Q: The target is a DUF3806 domain-containing protein, possibly just one domain of it.

Target sequence: MHLPFLGPRHEKNGDARPPADPETVAALLSECELLRSQAARAGVRLDDTPASLEALDQMAPRWRDDPETLPGLGHDAGLYLGTVVVRTVPGAAWQLGPGGEPVVRLASGRAVEVVPAGQEWAASGVPELSQLYAEIAES

The starting minibinder, 66 residues long: SSLWEIQKRVFRFALRKYPSREEGVEIFWEIAGNPEFSRRVREAGRRLGDEEFEEFLEEIVEELRQ

Co-folded model of the target and the binder:
Amino acid sequence: MHLPFLGPRHEKNGDARPPADPETVAALLSECELLRSQAARAGVRLDDTPASLEALDQMAPRWRDDPETLPGLGHDAGLYLGTVVVRTVPGAAWQLGPGGEPVVRLASGRAVEVVPAGQEWAASGVPELSQLYAEIAES
Amino acid sequence: SSLWEIQKRVFRFALRKYPSREEGVEIFWEIAGNPEFSRRVREAGRRLGDEEFEEFLEEIVEELRQ
């Protein structure tokens, strides 16, 4: 069964692109700063752990009452999921896809489409970020 | 610009203007927590480019000090 937002294992003709350079990684990390501050305001510390993804999932319903924020919120939450994956899943690294989109490449060769994942999470709450992380970590 | 993106521009401004992250975060929330400043910021952010918006935010910060 294919999970949404998680590409196939080992793409021989897949994206052989190098990891994103340090300046790009720093820019991706900086995109999460408002989300961290919003979470902290509600008593949730986004500490780059899988547990913080569970906490973020539990906060999300309040934000869905404001549809003007959802695309940006989802974008940043997707990058936060990617941050947690890169820091905690061995061999995971940032890459830019063919269109310049941020992607997390797993040791298996699978690509995680973190921005679409975060945007779907913001819009509907499903799949939860913590559930996506669990599937990514098992892949 | 979406409201989230306008808020990100305010947040970056606040972190740049204040050398302490804690001060920058506090100023951001003082703006965001004031309904009148929030409304003005949203309207300005939809209309102004980055340089003009930063000048506008400087005025908001001066008003906060009063």

What is the site like?

A: It is a helical surface where target L34, L35 and L73 lie among the acidic E31, E33, E68 and D76. The binder meets it mainly through its first helix. Every structure and outcome here reflects how a predictive model sees the interface, and none is a laboratory measurement. Each step is compared with the baseline, the best design so far.

Q: What do the binder substitutions W4M and F11I do?

A: They bring a large predicted loss. In the first helix, binder W4 nestles against the target's leucines and hydrogen bonds to D76 and the G72 backbone, while binder F11 covers target E33, L34 and S37. The variant cannot be placed reliably, perhaps because the smaller side chains leave those surfaces uncovered.

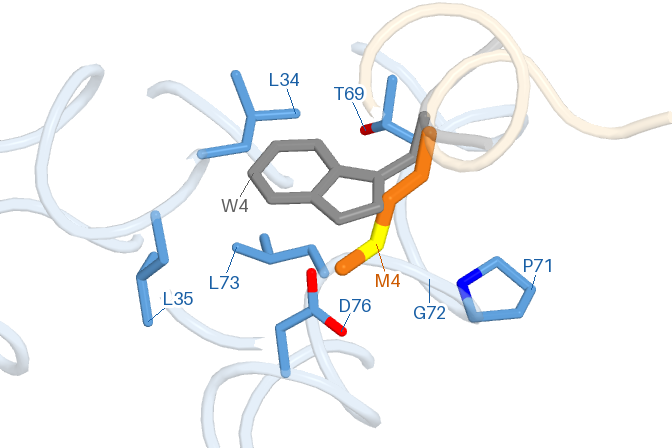
W4M is overlaid on the earlier pose near target L34, G72 and D76, with the old side chain gray, the new one orange and target residues blue. These views use one predicted model apiece and draw its polar contacts as dashes; a bond that most other predictions lack is treated as absent in the text.

Q: What about L3K with F11T?

A: The pair underperforms in silico. Binder L3 rests against target E68 and T69, whereas lysine only grazes E68. Threonine keeps just target E33, and binder W29 loses its hydrogen bond to target S37. New contacts from binder Q7 and L15 apparently do not compensate.

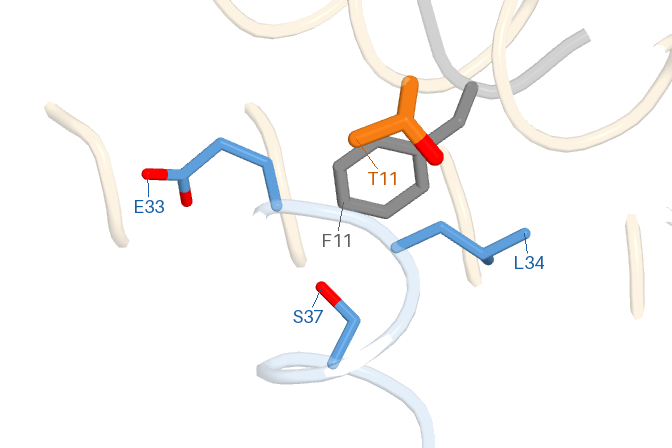
F11T is shown beside target E33, L34 and S37.

Q: And L3S with F37M?

A: This is strongly disfavored by the calculation. No dependable pose emerges. Serine may be too small to replace binder L3, but binder F37, though lacking steady target contact, could support the fold from the third helix.

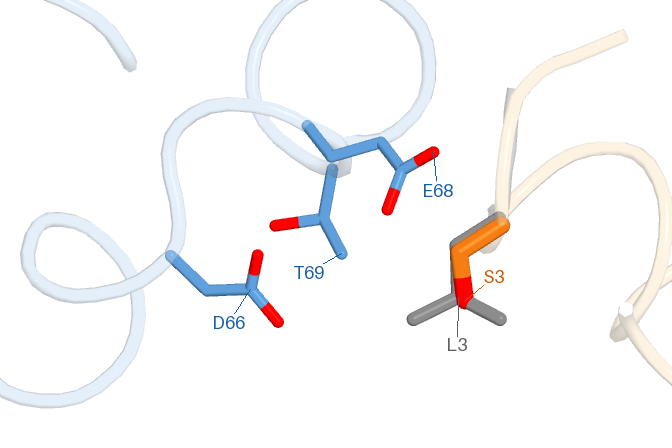
L3S is overlaid on the earlier pose near target D66, E68 and T69.

Q: How do L3R and W4N fare?

A: The variant is predicted to bind more weakly. Asparagine still hydrogen bonds to target D76 but gives up the leucines, and the pose shifts, with both new residues meeting target P71. Binder K8 loses packing, and binder R46 loses its salt bridge to target E68. Polar contacts seem a poor replacement for the tryptophan ring.

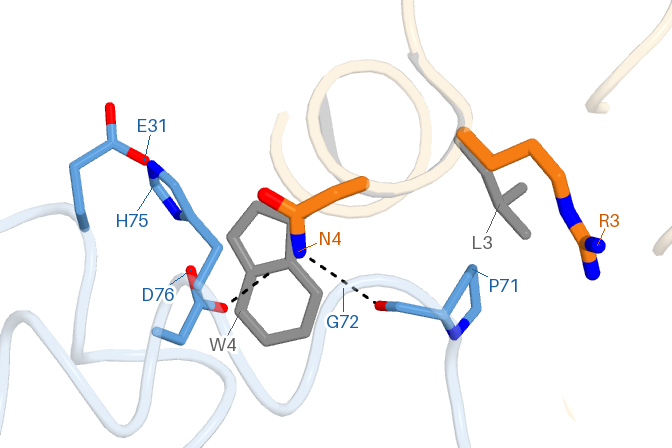
W4N and L3R appear near target P71, G72 and D76, with the old binder overlaid on the new pose.

Q: What happens with Q7N and K8R?

A: There is a large predicted loss. Binder K8 bridges target E31 and D76 and lies against L34, while arginine retains only the D76 bridge. Binder position 7 makes marginal contact either way, so lysine's fit probably matters beyond its charge.

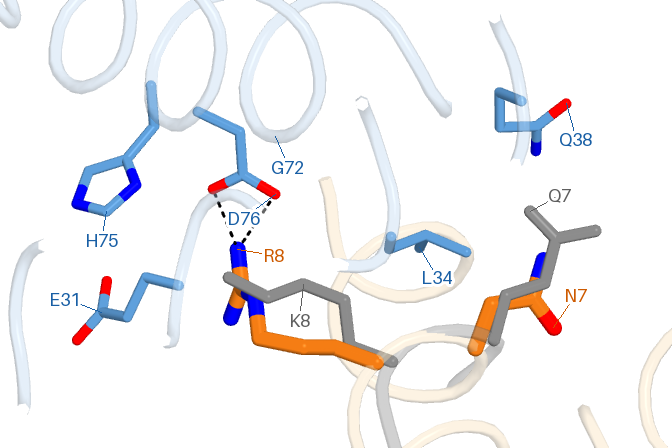
K8R and Q7N are shown with target E31, L34, Q38 and D76.

Q: Suppose K8R comes with L3R instead?

A: That underperforms in silico, though less severely. Binder R8 again bridges only target D76. Binder R3 trades packing at target E68 and T69 for a salt bridge to D66, and binder Q7 gains a hydrogen bond to target Q38. These additions may soften the loss.

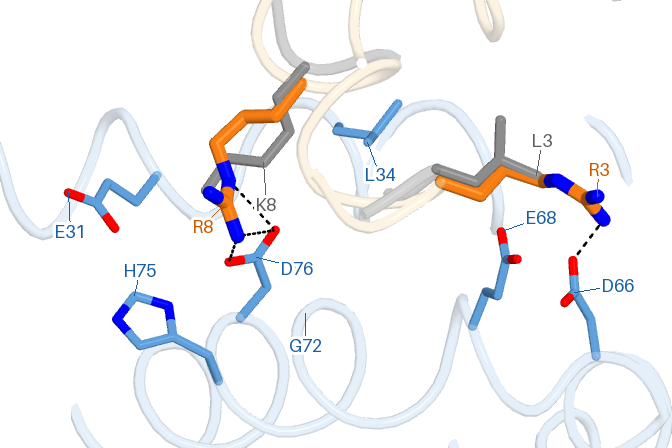
K8R and L3R are shown with target E31, D66, E68 and D76.

Q: And K8R with F28W?

A: The calculation strongly disfavors it. Binder F28, in the second helix, originally joins K8 against target L34. Tryptophan might crowd that spot, but the variant has no trustworthy pose to show it.

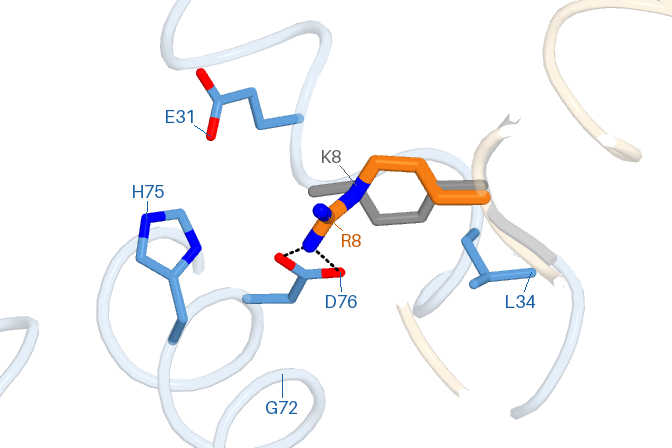
K8R is shown near target E31, L34 and D76.

Q: What comes of K8Y and R46E?

A: Binding is predicted to be much weaker. The placement is uncertain, but both substitutions remove positive charges that pair with target acids. Glutamate at binder position 46, in the third helix, could also repel target E68.

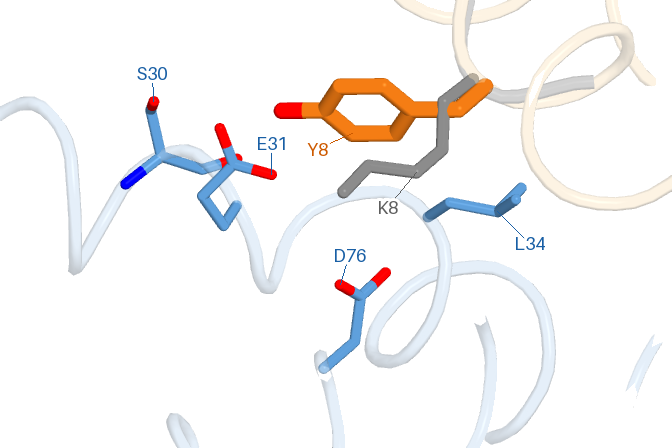
K8Y is overlaid on the earlier pose near target E31, L34 and D76.

Q: How about S2W with W4S?

A: This step underperforms badly in silico, with no reliable pose. Binder S2, in the opening loop, only brushes target E68. A tryptophan there apparently cannot stand in for one at position 4.

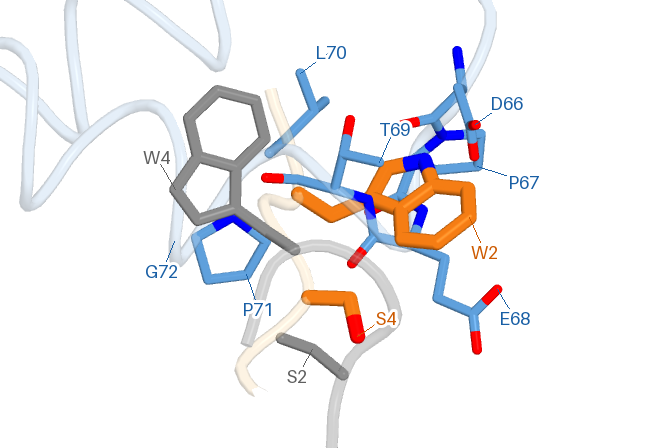
W4S and S2W are overlaid on the earlier pose near target E68, T69 and G72.

Q: And W4A with F11N?

A: The result is another large predicted loss. Both aromatic rings that meet target L34 from the first helix are gone, and the binder finds no settled position. Lost hydrophobic burial is a likely cause, though each substitution's share is unknown.

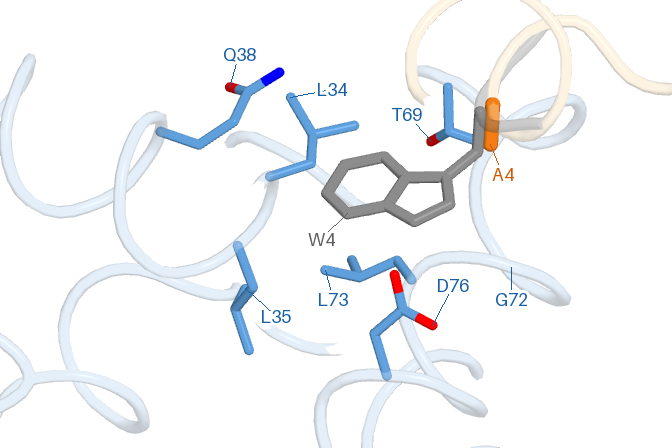
W4A is overlaid on the earlier pose near target L34, L35, L73 and D76.

Q: What do E5F and G33D do?

A: They give a predicted gain and become part of the baseline. Binder E5 hardly reaches target G72, whereas phenylalanine lies against G72 and H75. In the second helix, binder D33 forms a salt bridge to target R41 where glycine has no steady contact. Binder K8 also adds packing and a hydrogen bond to the backbone of target E31. Either substitution, or both, could be responsible.

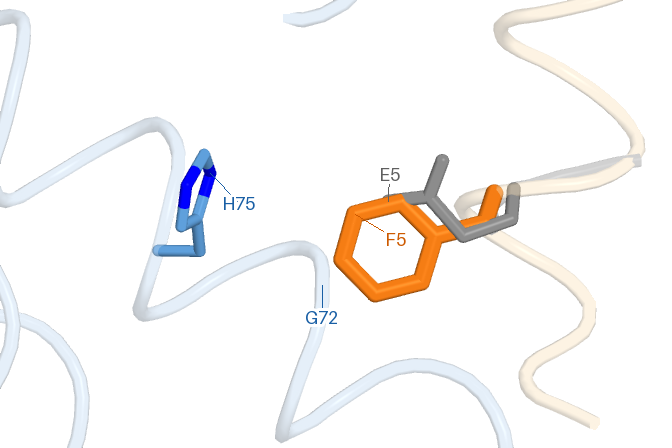
E5F is shown beside target G72 and H75.

Q: On that baseline, what about L3F and F11Y?

A: The pair outperforms it in silico, and both carry forward. Binder F3 keeps leucine's contact with target E68 and adds a hydrogen bond between their backbones. Binder Y11 covers target E33, L34 and S37 as phenylalanine does. Its hydroxyl may suit those partly polar surroundings, though no new bond appears there.

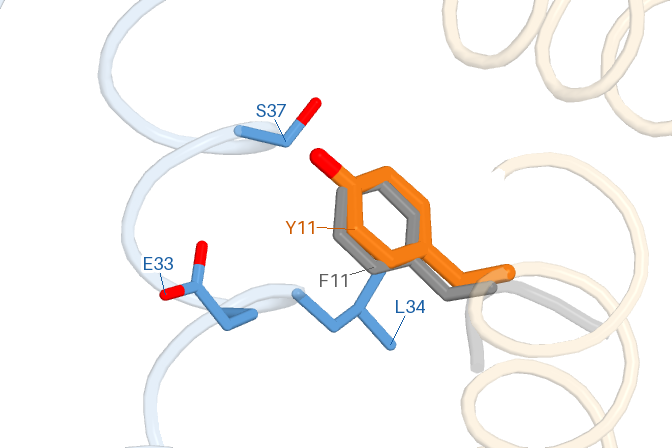
F11Y is shown with target E33, L34 and S37.

Q: How do S2N and V10A compare?

A: They are favored by the calculation and join the baseline. Binder S2 by now hydrogen bonds to the target backbone at E68 and G72, while asparagine only skims that region. Binder F3 loses its backbone bond but gains target T69, binder R12 adds a bridge to target E33, and binder W29 reaches target L34. Neither residue at binder position 10 makes steady contact. These mixed changes do not clearly explain the gain.

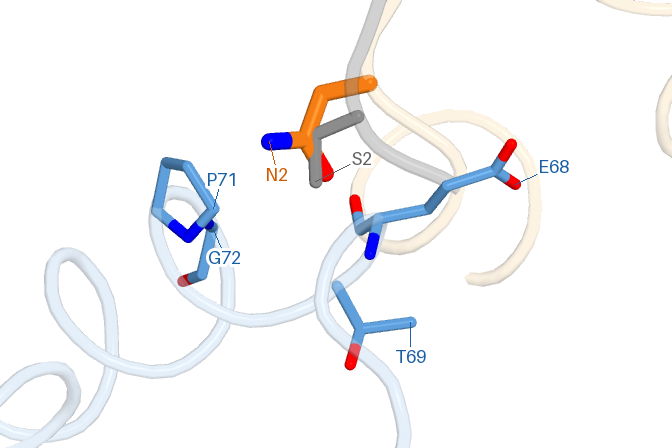
S2N is shown near target E68, T69, P71 and G72.

Q: What about Q7E and D33E in the binder?

A: The prediction is essentially unchanged, so the baseline stays. Either acid at binder position 33 pairs with target R41, and binder position 7 remains peripheral. Binder E26 gains a bridge to target R41, perhaps offsetting those that binder R42 and R46 lose to target E68.

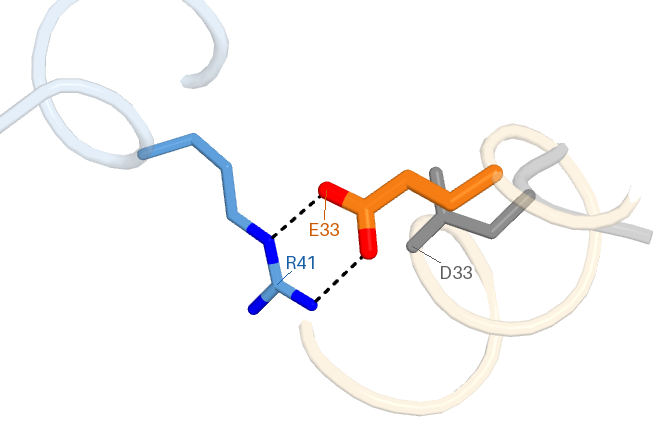
Binder D33E is shown beside target R41.

Q: And K8F with Y11N?

A: This variant is predicted to bind far more weakly, and its placement is unresolved. Phenylalanine cannot make lysine's salt bridges to target E31 and D76, and asparagine lacks the ring that covers target L34. Both plausibly contribute.

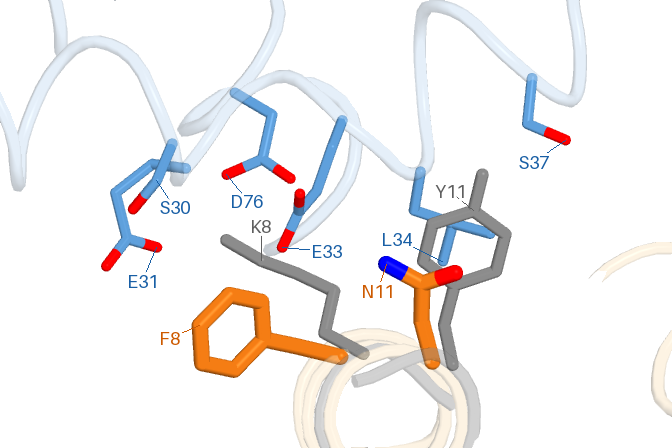
K8F and Y11N are overlaid on the earlier pose near target E31, L34, S37 and D76.

Q: What happens with N2D and F5K?

A: They come out about level in silico, and neither is kept. Binder D2 gains a hydrogen bond to the backbone of target G72, while lysine gives up phenylalanine's contacts with target G72 and H75. The effects may cancel, or both may be small.

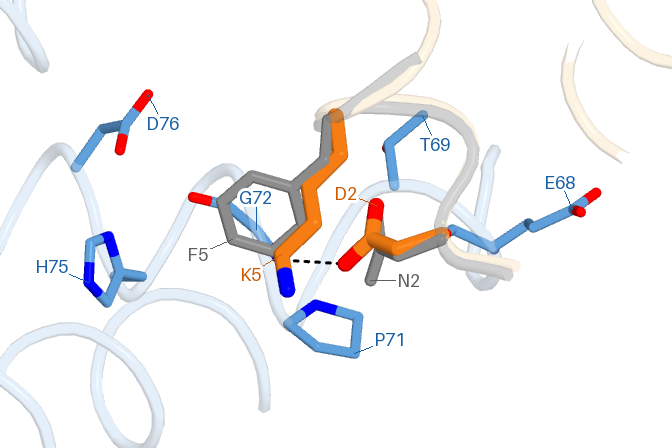
N2D and F5K are shown near target P71, G72 and H75.

Q: Which design is best overall?

A: The one carrying S2N, L3F, E5F, V10A, F11Y and G33D. It far outperforms the start in silico, and its interface is predicted with confidence.

Its sequence: SNFWFIQKRAYRFALRKYPSREEGVEIFWEIADNPEFSRRVREAGRRLGDEEFEEFLEEIVEELRQ

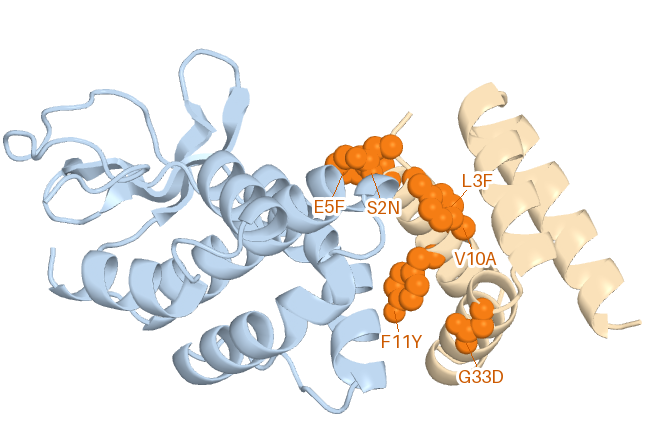
The whole final complex shows the target pale blue, the binder pale orange and the side chains that differ from the start as orange spheres.

Q: What does this target want from a binder?

A: The predictions favor a first helix with tryptophan at position 4 against the target's leucines, lysine at 8 between target E31 and D76, and an aromatic ring at 11 over target L34. They also favor a large hydrophobic residue at binder position 3, while phenylalanine at 5 fits but may be dispensable.

Around that center, the favored design keeps binder F28 and W29 against target L34, an acid at binder position 33 facing target R41, and binder R12, R42 and R46 paired with target acids.

The calculation disfavors every variant tried that shrinks W4, removes the ring at 11, makes position 3 polar or replaces K8, even with arginine. Because the substitutions come in pairs, these preferences for single positions remain inferences.